# Minibinder mutations against a bacterial SRPBCC family protein

The target was an SRPBCC family protein from bacteria.

Target sequence: MIVDAQVTIQAPRAAVWAAVADIEHSASMVSGILGIEIVERPAVGLTGLRRRETRDFFGKPATVEKWITEAAEGAYYRTRAESDGCVFLATMQVVDGADGTTILSTVHDSQPVNLGARLMMLPMGLLFKRVARKALRRDIRAAVEEPGRHAIH

Starting binder sequence: MSEERVRQLAFEFQNGLDEIDDYIMDLLQAYMRGDTDEAERLLGEMLAFADRLEERLADLGATVTIKES

All structures and binding outcomes described here were predicted by a computational model, and none was measured experimentally.

## Round 1: isoleucine 66 to valine

With valine at position 66, the binder was predicted to bind more weakly than the starting design, which remained the baseline. This strand residue still touched target Ala5, but binder Asn15 lost its backbone hydrogen bond to target Arg55, and binder Leu28 left target Met121. Isoleucine's extra carbon may have filled the space beside Ala5 better.

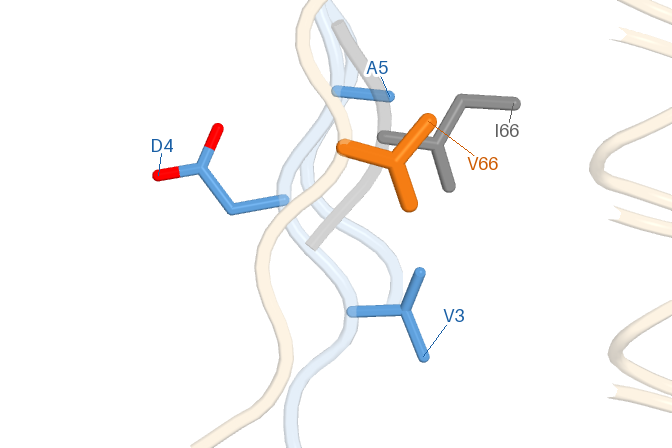
Isoleucine 66 to valine near target Val3, Asp4 and Ala5, with the old side chain gray, the new one orange and target residues blue. The close-ups each come from a single predicted structure, whose polar contacts are dashed; only those that persist from model to model count as bonds in the text.

## Round 2: phenylalanine 11 to tyrosine, phenylalanine 13 to leucine, lysine 67 to arginine, serine 69 to glutamine

These four mutations came out behind in the prediction and were dropped. In the binder's first helix, Leu13 lost the phenylalanine's contacts with target Ala5, Gln6 and Val7, while Tyr11 traded target Ala19 for His25. On the binder's strand, Arg67 exchanged a backbone hydrogen bond to target Asp4 for a salt bridge, and Gln69 stayed paired with target Ile2. Poorer packing at position 13 was a plausible cause, though not isolated here.

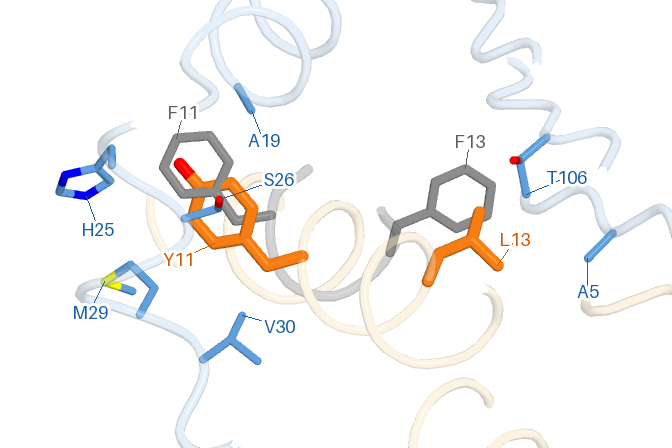
Phenylalanine 13 to leucine and phenylalanine 11 to tyrosine, with target Ala5, Ala19, His25 and Thr106.

## Round 3: lysine 67 to arginine

Arginine 67 alone left predicted binding about the same and was not kept. It preserved the backbone hydrogen bond to target Asp4 and added a salt bridge to that residue, suggesting that an extra charge pair was worth little on this strand.

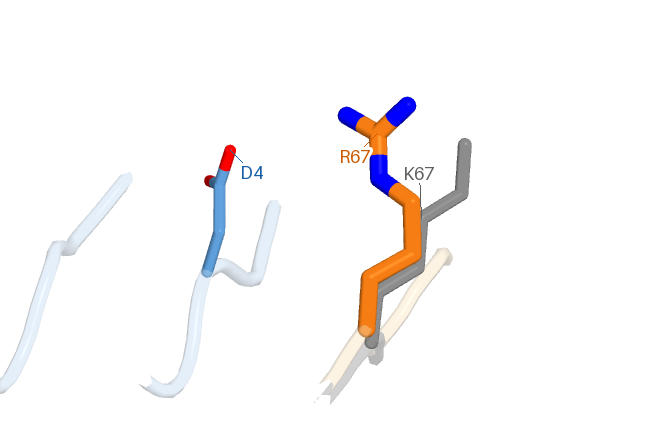
Lysine 67 to arginine beside target Asp4.

## Round 4: phenylalanine 13 to leucine

Leucine 13 on its own was expected to hurt, so phenylalanine stayed. The ring had spanned target Ala5, Gln6, Val7, Leu104 and Thr106, whereas leucine reached only Val7 and Leu104. This broad patch of the target's strands appeared to need size as well as hydrophobicity.

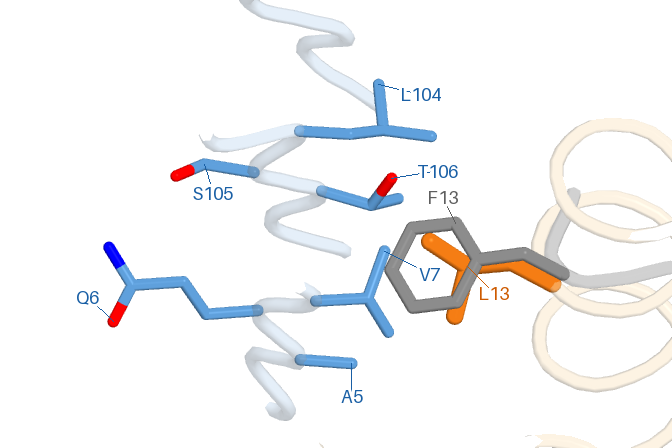
Phenylalanine 13 to leucine against target Ala5, Gln6, Val7, Leu104 and Thr106.

## Round 5: valine 64 to alanine

The alanine 64 variant was predicted to bind more tightly and became the baseline. Both side chains rested on target Val7, so the contacts did not explain the gain. A smaller residue might have let the binder's strand settle more easily against the target's.

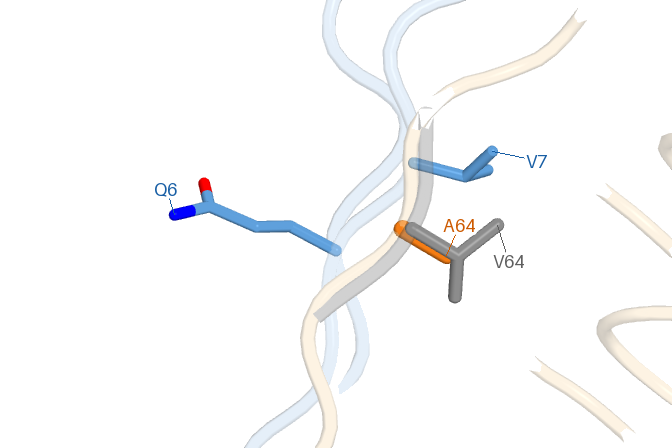
Valine 64 to alanine next to target Gln6 and Val7.

## Round 6: methionine 25 to leucine

Leucine at position 25 made no clear difference to the prediction and was not adopted. From the first helix it kept methionine's contacts with target Ser83, Asp84 and Phe88 and added Cys86. Binder Gln29 lost its hydrogen bond to the Asp84 backbone, possibly offsetting that addition.

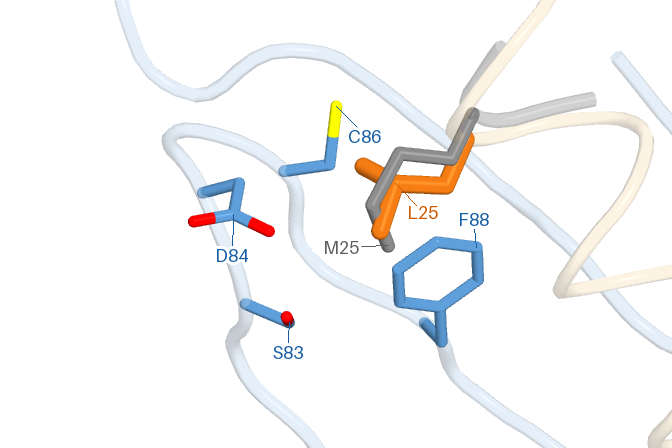
Methionine 25 to leucine among target Ser83, Asp84, Cys86 and Phe88.

## Round 7: glutamate 68 to phenylalanine

Phenylalanine 68 came out ahead in the prediction and joined Ala64 in the baseline. The glutamate, near the end of the binder's strand, had lain against target Phe128. The ring kept that contact and also reached target Val3, although binder Leu17 and Met46 parted from target His108 and Met1, respectively. These nonpolar surroundings probably suited an aromatic ring better than a charge.

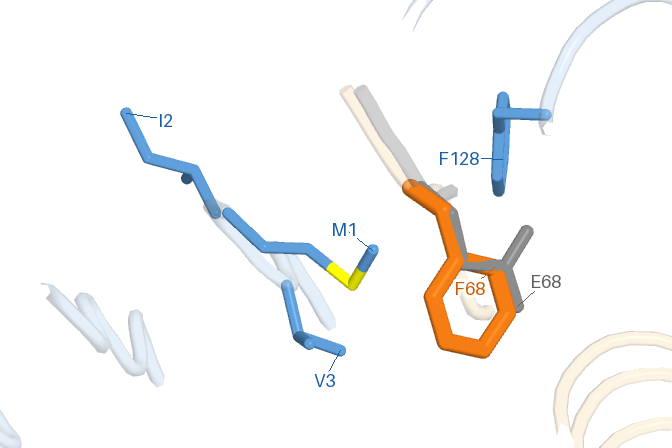
Glutamate 68 to phenylalanine with target Met1, Ile2, Val3 and Phe128.

## Round 8: glutamate 12 to isoleucine, asparagine 15 to tyrosine, aspartate 22 to valine, leucine 43 to serine

This combination was predicted to bind about as well as the baseline and was set aside. Binder Tyr15 spread from target Val30 onto Ser26, Ile33 and Arg55, hydrogen bonding with Ser26, while binder Ile12 stayed peripheral. Binder Val22 gave up a salt bridge to Arg55, which binder Asp18 picked up, and binder Ser43 lost target Leu127. Gains and losses may have cancelled.

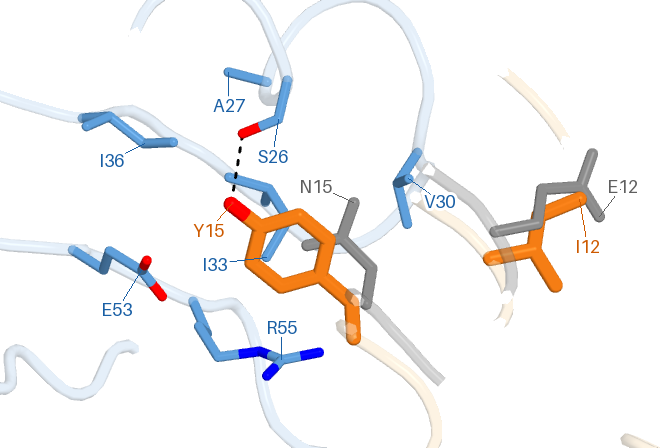
Asparagine 15 to tyrosine and glutamate 12 to isoleucine, near target Ser26, Val30, Ile33 and Arg55.

## Round 9: aspartate 21 to leucine, isoleucine 24 to glycine, glutamate 40 to valine, glutamate 55 to lysine

The binder carrying these mutations was predicted to bind worse, and the baseline stood. Its Leu21 could not retain the hydrogen bond to target His108, and its Gly24 only grazed target Met1. In the second helix, Val40 lost salt bridges to target Arg130 and Lys134, and Lys55 lost the bridge to target Arg149. Any of these losses, or glycine's tendency to loosen a helix, could have contributed.

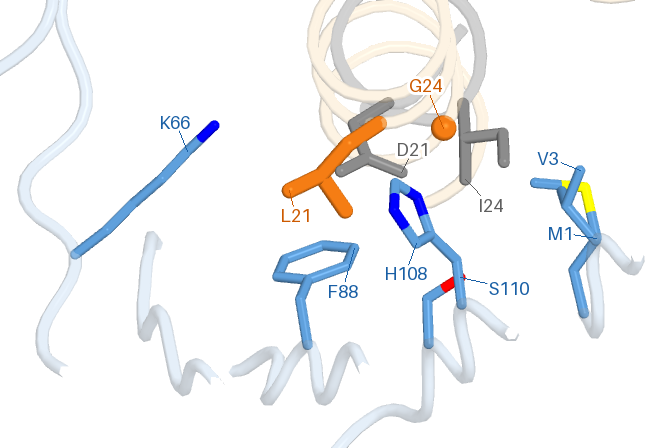
Aspartate 21 to leucine and isoleucine 24 to glycine, with target Met1, Phe88 and His108.

## Round 10: methionine 25 to leucine

Tested again with binder Phe68 present, leucine 25 came out level in the prediction and was not retained. It once more added target Cys86, while binder Met32 lost touch with target Pro112. Either hydrophobic side chain seemed to fit.

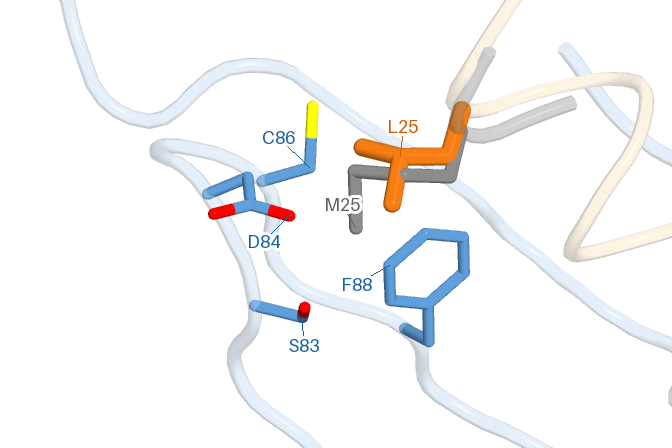
Methionine 25 to leucine beside target Ser83, Asp84, Cys86 and Phe88.

## Round 11: alanine 10 to valine

Valine 10 was expected neither to help nor to hurt, leaving the baseline unchanged. It extended from the first helix to target Ala19, Val20 and Leu104, which alanine had only brushed. Binder Gln14 stopped packing against Val20, so the mutation may simply have redistributed contact.

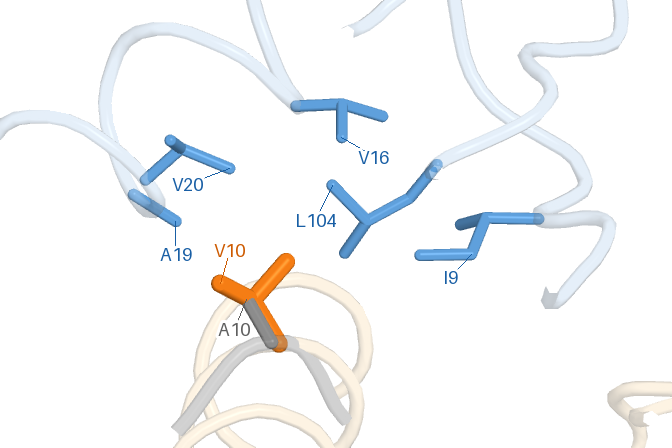
Alanine 10 to valine facing target Ala19, Val20 and Leu104.

## Round 12: aspartate 22 to histidine

Predicted binding held steady with histidine 22, which was not carried forward. It replaced the salt bridge to target Arg55 with packing, kept target Phe57 and reached target Val64. The ring's wider surface may have compensated for the lost charge pair.

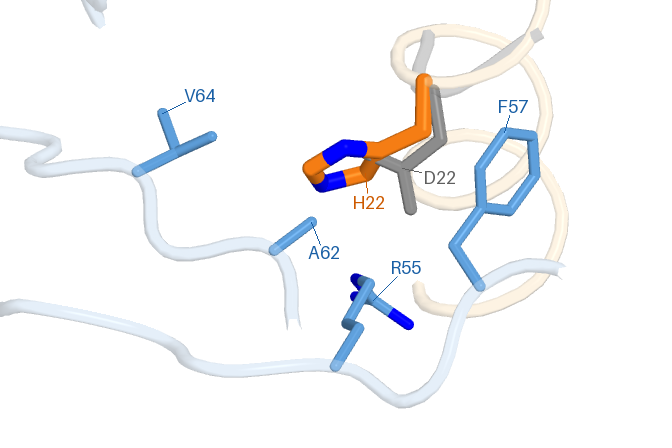
Aspartate 22 to histidine near target Arg55, Phe57 and Val64.

## Round 13: glutamate 12 to tyrosine, methionine 25 to isoleucine, glutamate 40 to leucine, alanine 62 to threonine

Together these mutations were expected to hurt and were discarded. Binder Leu40 lost target Val131 and the salt bridges to Arg130 and Lys134, and binder Ile25 lost target Ser83. Binder Thr62 gained a hydrogen bond to the backbone of target Thr8, while binder Tyr12 hardly met the target. As in round 9, a nonpolar residue at position 40 accompanied a decline, but neither round isolated it.

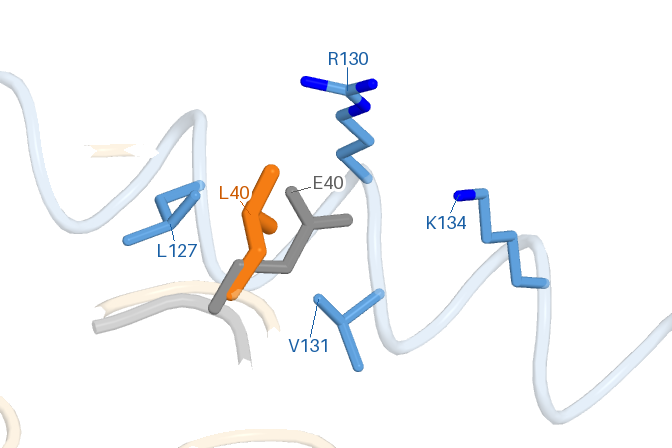
Glutamate 40 to leucine with target Leu127, Arg130, Val131 and Lys134.

## Round 14: methionine 1 to glutamine

Glutamine at the binder's first position had no evident effect on predicted binding and was left out. It stayed against target Gln10 and added a backbone hydrogen bond there, and binder Val6 gained target Ile9 and Ala11. Contacts near a presumably mobile chain end may have counted for little.

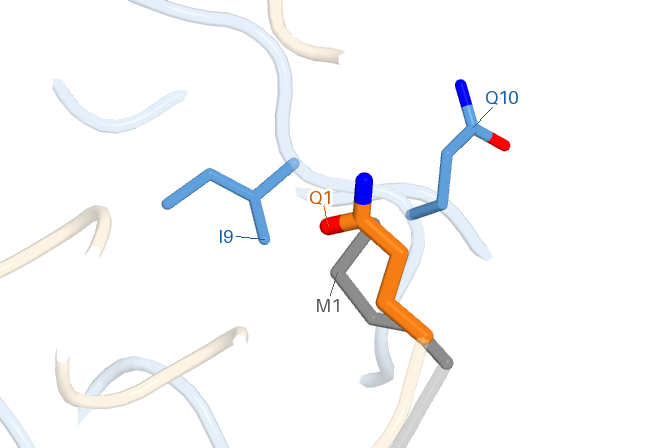
Methionine 1 to glutamine beside target Ile9 and Gln10.

## Round 15: glutamate 40 to glutamine

The glutamine 40 variant roughly matched the baseline in the prediction and did not replace it. The amide kept target Leu127 and hydrogen bonded to target Arg130, but the salt bridges and the contact with target Val131 disappeared. The negative charge therefore seemed dispensable, at least when a polar group remained.

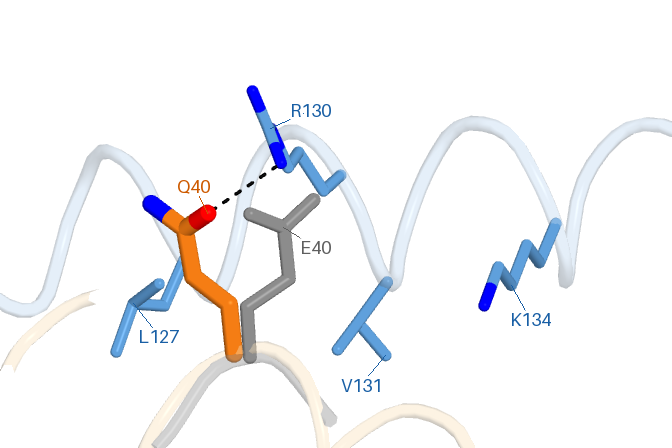
Glutamate 40 to glutamine facing target Leu127, Arg130, Val131 and Lys134.

## Round 16: isoleucine 24 to glutamate

Glutamate 24 left the prediction essentially unchanged and was not kept. It still touched target Met1 and added a hydrogen bond to target Ser110. Further along the helix, binder Leu28 lost target Met121, and binder Gln29 and Tyr31 lost hydrogen bonds to the target backbone, perhaps balancing the gain.

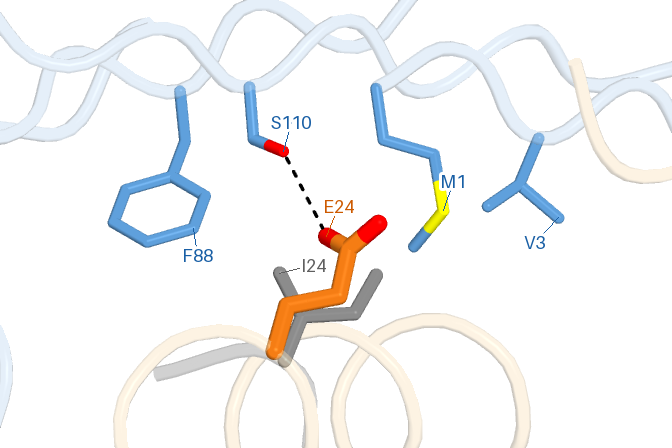
Isoleucine 24 to glutamate among target Met1, Val3, Phe88 and Ser110.

## Round 17: leucine 27 to isoleucine

With isoleucine 27, the binder was predicted to bind much as before, and leucine stayed. Both isomers leaned on target Met124, suggesting that side-chain branching mattered little there.

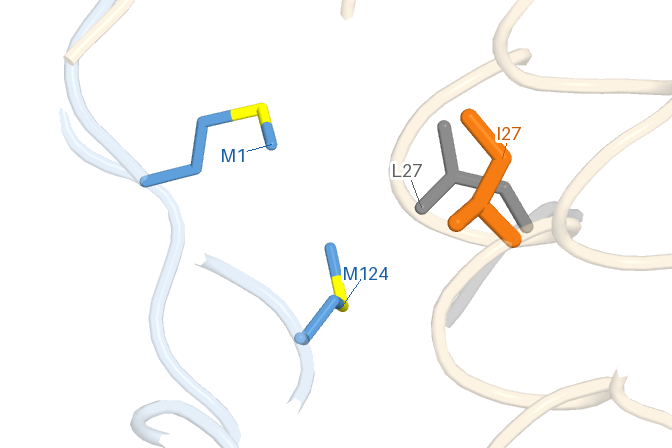
Leucine 27 to isoleucine near target Met1 and Met124.

## Round 18: leucine 43 to isoleucine

Isoleucine 43 was neutral in the prediction and was not adopted. Like leucine, it reached from the second helix to target Leu127, Phe128 and Val131, a hydrophobic patch that apparently accepted either shape. Binder Tyr31 gained Leu127, while binder Glu40 lost its salt bridge to target Arg130.

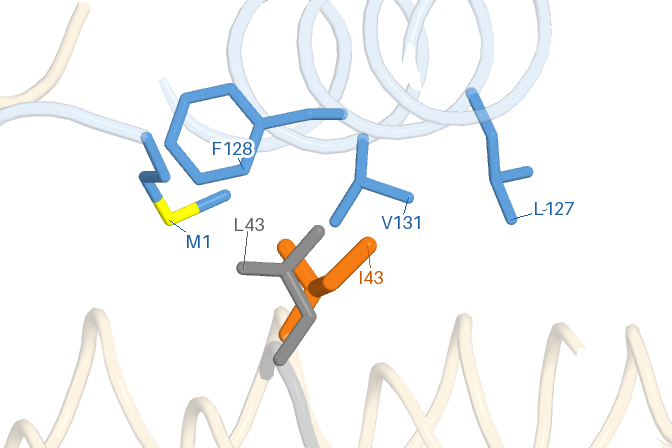
Leucine 43 to isoleucine against target Leu127, Phe128 and Val131.

## Round 19: alanine 10 to valine, glutamine 14 to methionine, methionine 25 to leucine, leucine 27 to serine

This variant was predicted to bind better and became the baseline. Binder Val10 engaged target Ala19, Val20 and Leu104. Binder Met14 kept contact with target Val20 and Met92 while giving up hydrogen bonds to target Tyr77 and the Val20 backbone. Binder Leu25 traded target Ser83 for Cys86, and binder Ser27 largely withdrew from target Met124.

Val10 and Leu25 had each been neutral alone, so the gain presumably involved Met14, Ser27 or a joint effect. One possibility was that methionine could share the hydrophobic surface of target Val20 with binder Val10, as glutamine had not in round 11.

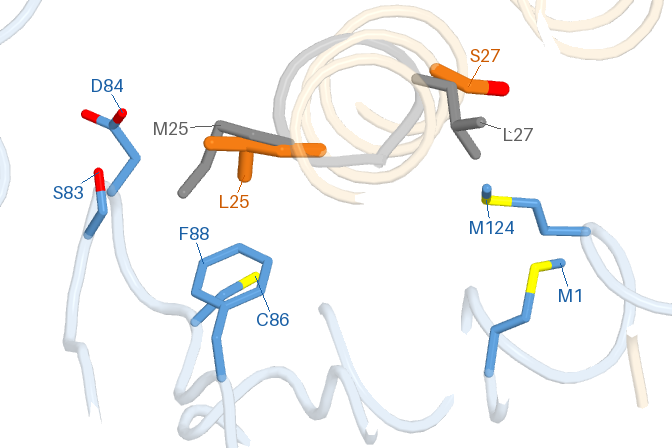
Methionine 25 to leucine and leucine 27 to serine, with target Ser83, Asp84, Cys86, Phe88 and Met124.

## The final design

The best design came from round 19 and was predicted to bind far better than the start, with a confidently modelled interface. It carried Val10, Met14, Leu25, Ser27, Ala64 and Phe68.

Final binder sequence: MSEERVRQLVFEFMNGLDEIDDYILDSLQAYMRGDTDEAERLLGEMLAFADRLEERLADLGATATIKFS

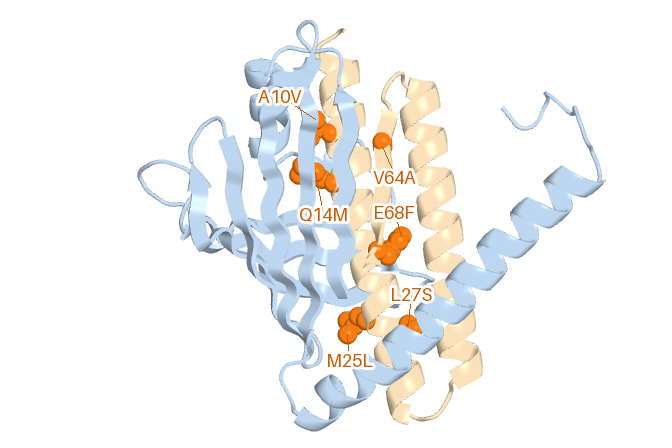
The whole final complex, with the target pale blue, the binder pale orange and side chains that differ from the start as orange spheres.

## What the predictions favored

The modelled interface rested partly on backbone pairing of binder Thr63, Thr65, Lys67 and Ser69 with target Thr8, Gln6, Asp4 and Ile2. Between these binder positions, the predictions favored nonpolar side chains of particular sizes: alanine over valine at 64, isoleucine over valine at 66, and phenylalanine over glutamate at 68.

On the binder's first helix, they favored a large ring at 13 and, as a set, Val10, Met14, Leu25 and Ser27. Binder Arg7, Asp18 and Asp21 supplied polar partners for target Asp22, Lys66 and His108, though none was tested alone. On the second helix, leucine or isoleucine at 43 suited the patch around target Phe128, and glutamate or glutamine at 40 suited target Arg130.

The predictions argued against shrinking binder positions 13 or 66 and, less certainly, against nonpolar residues at 21 or 40, glycine at 24 and lysine at 55. An added salt bridge or hydrogen bond did not by itself improve predicted binding.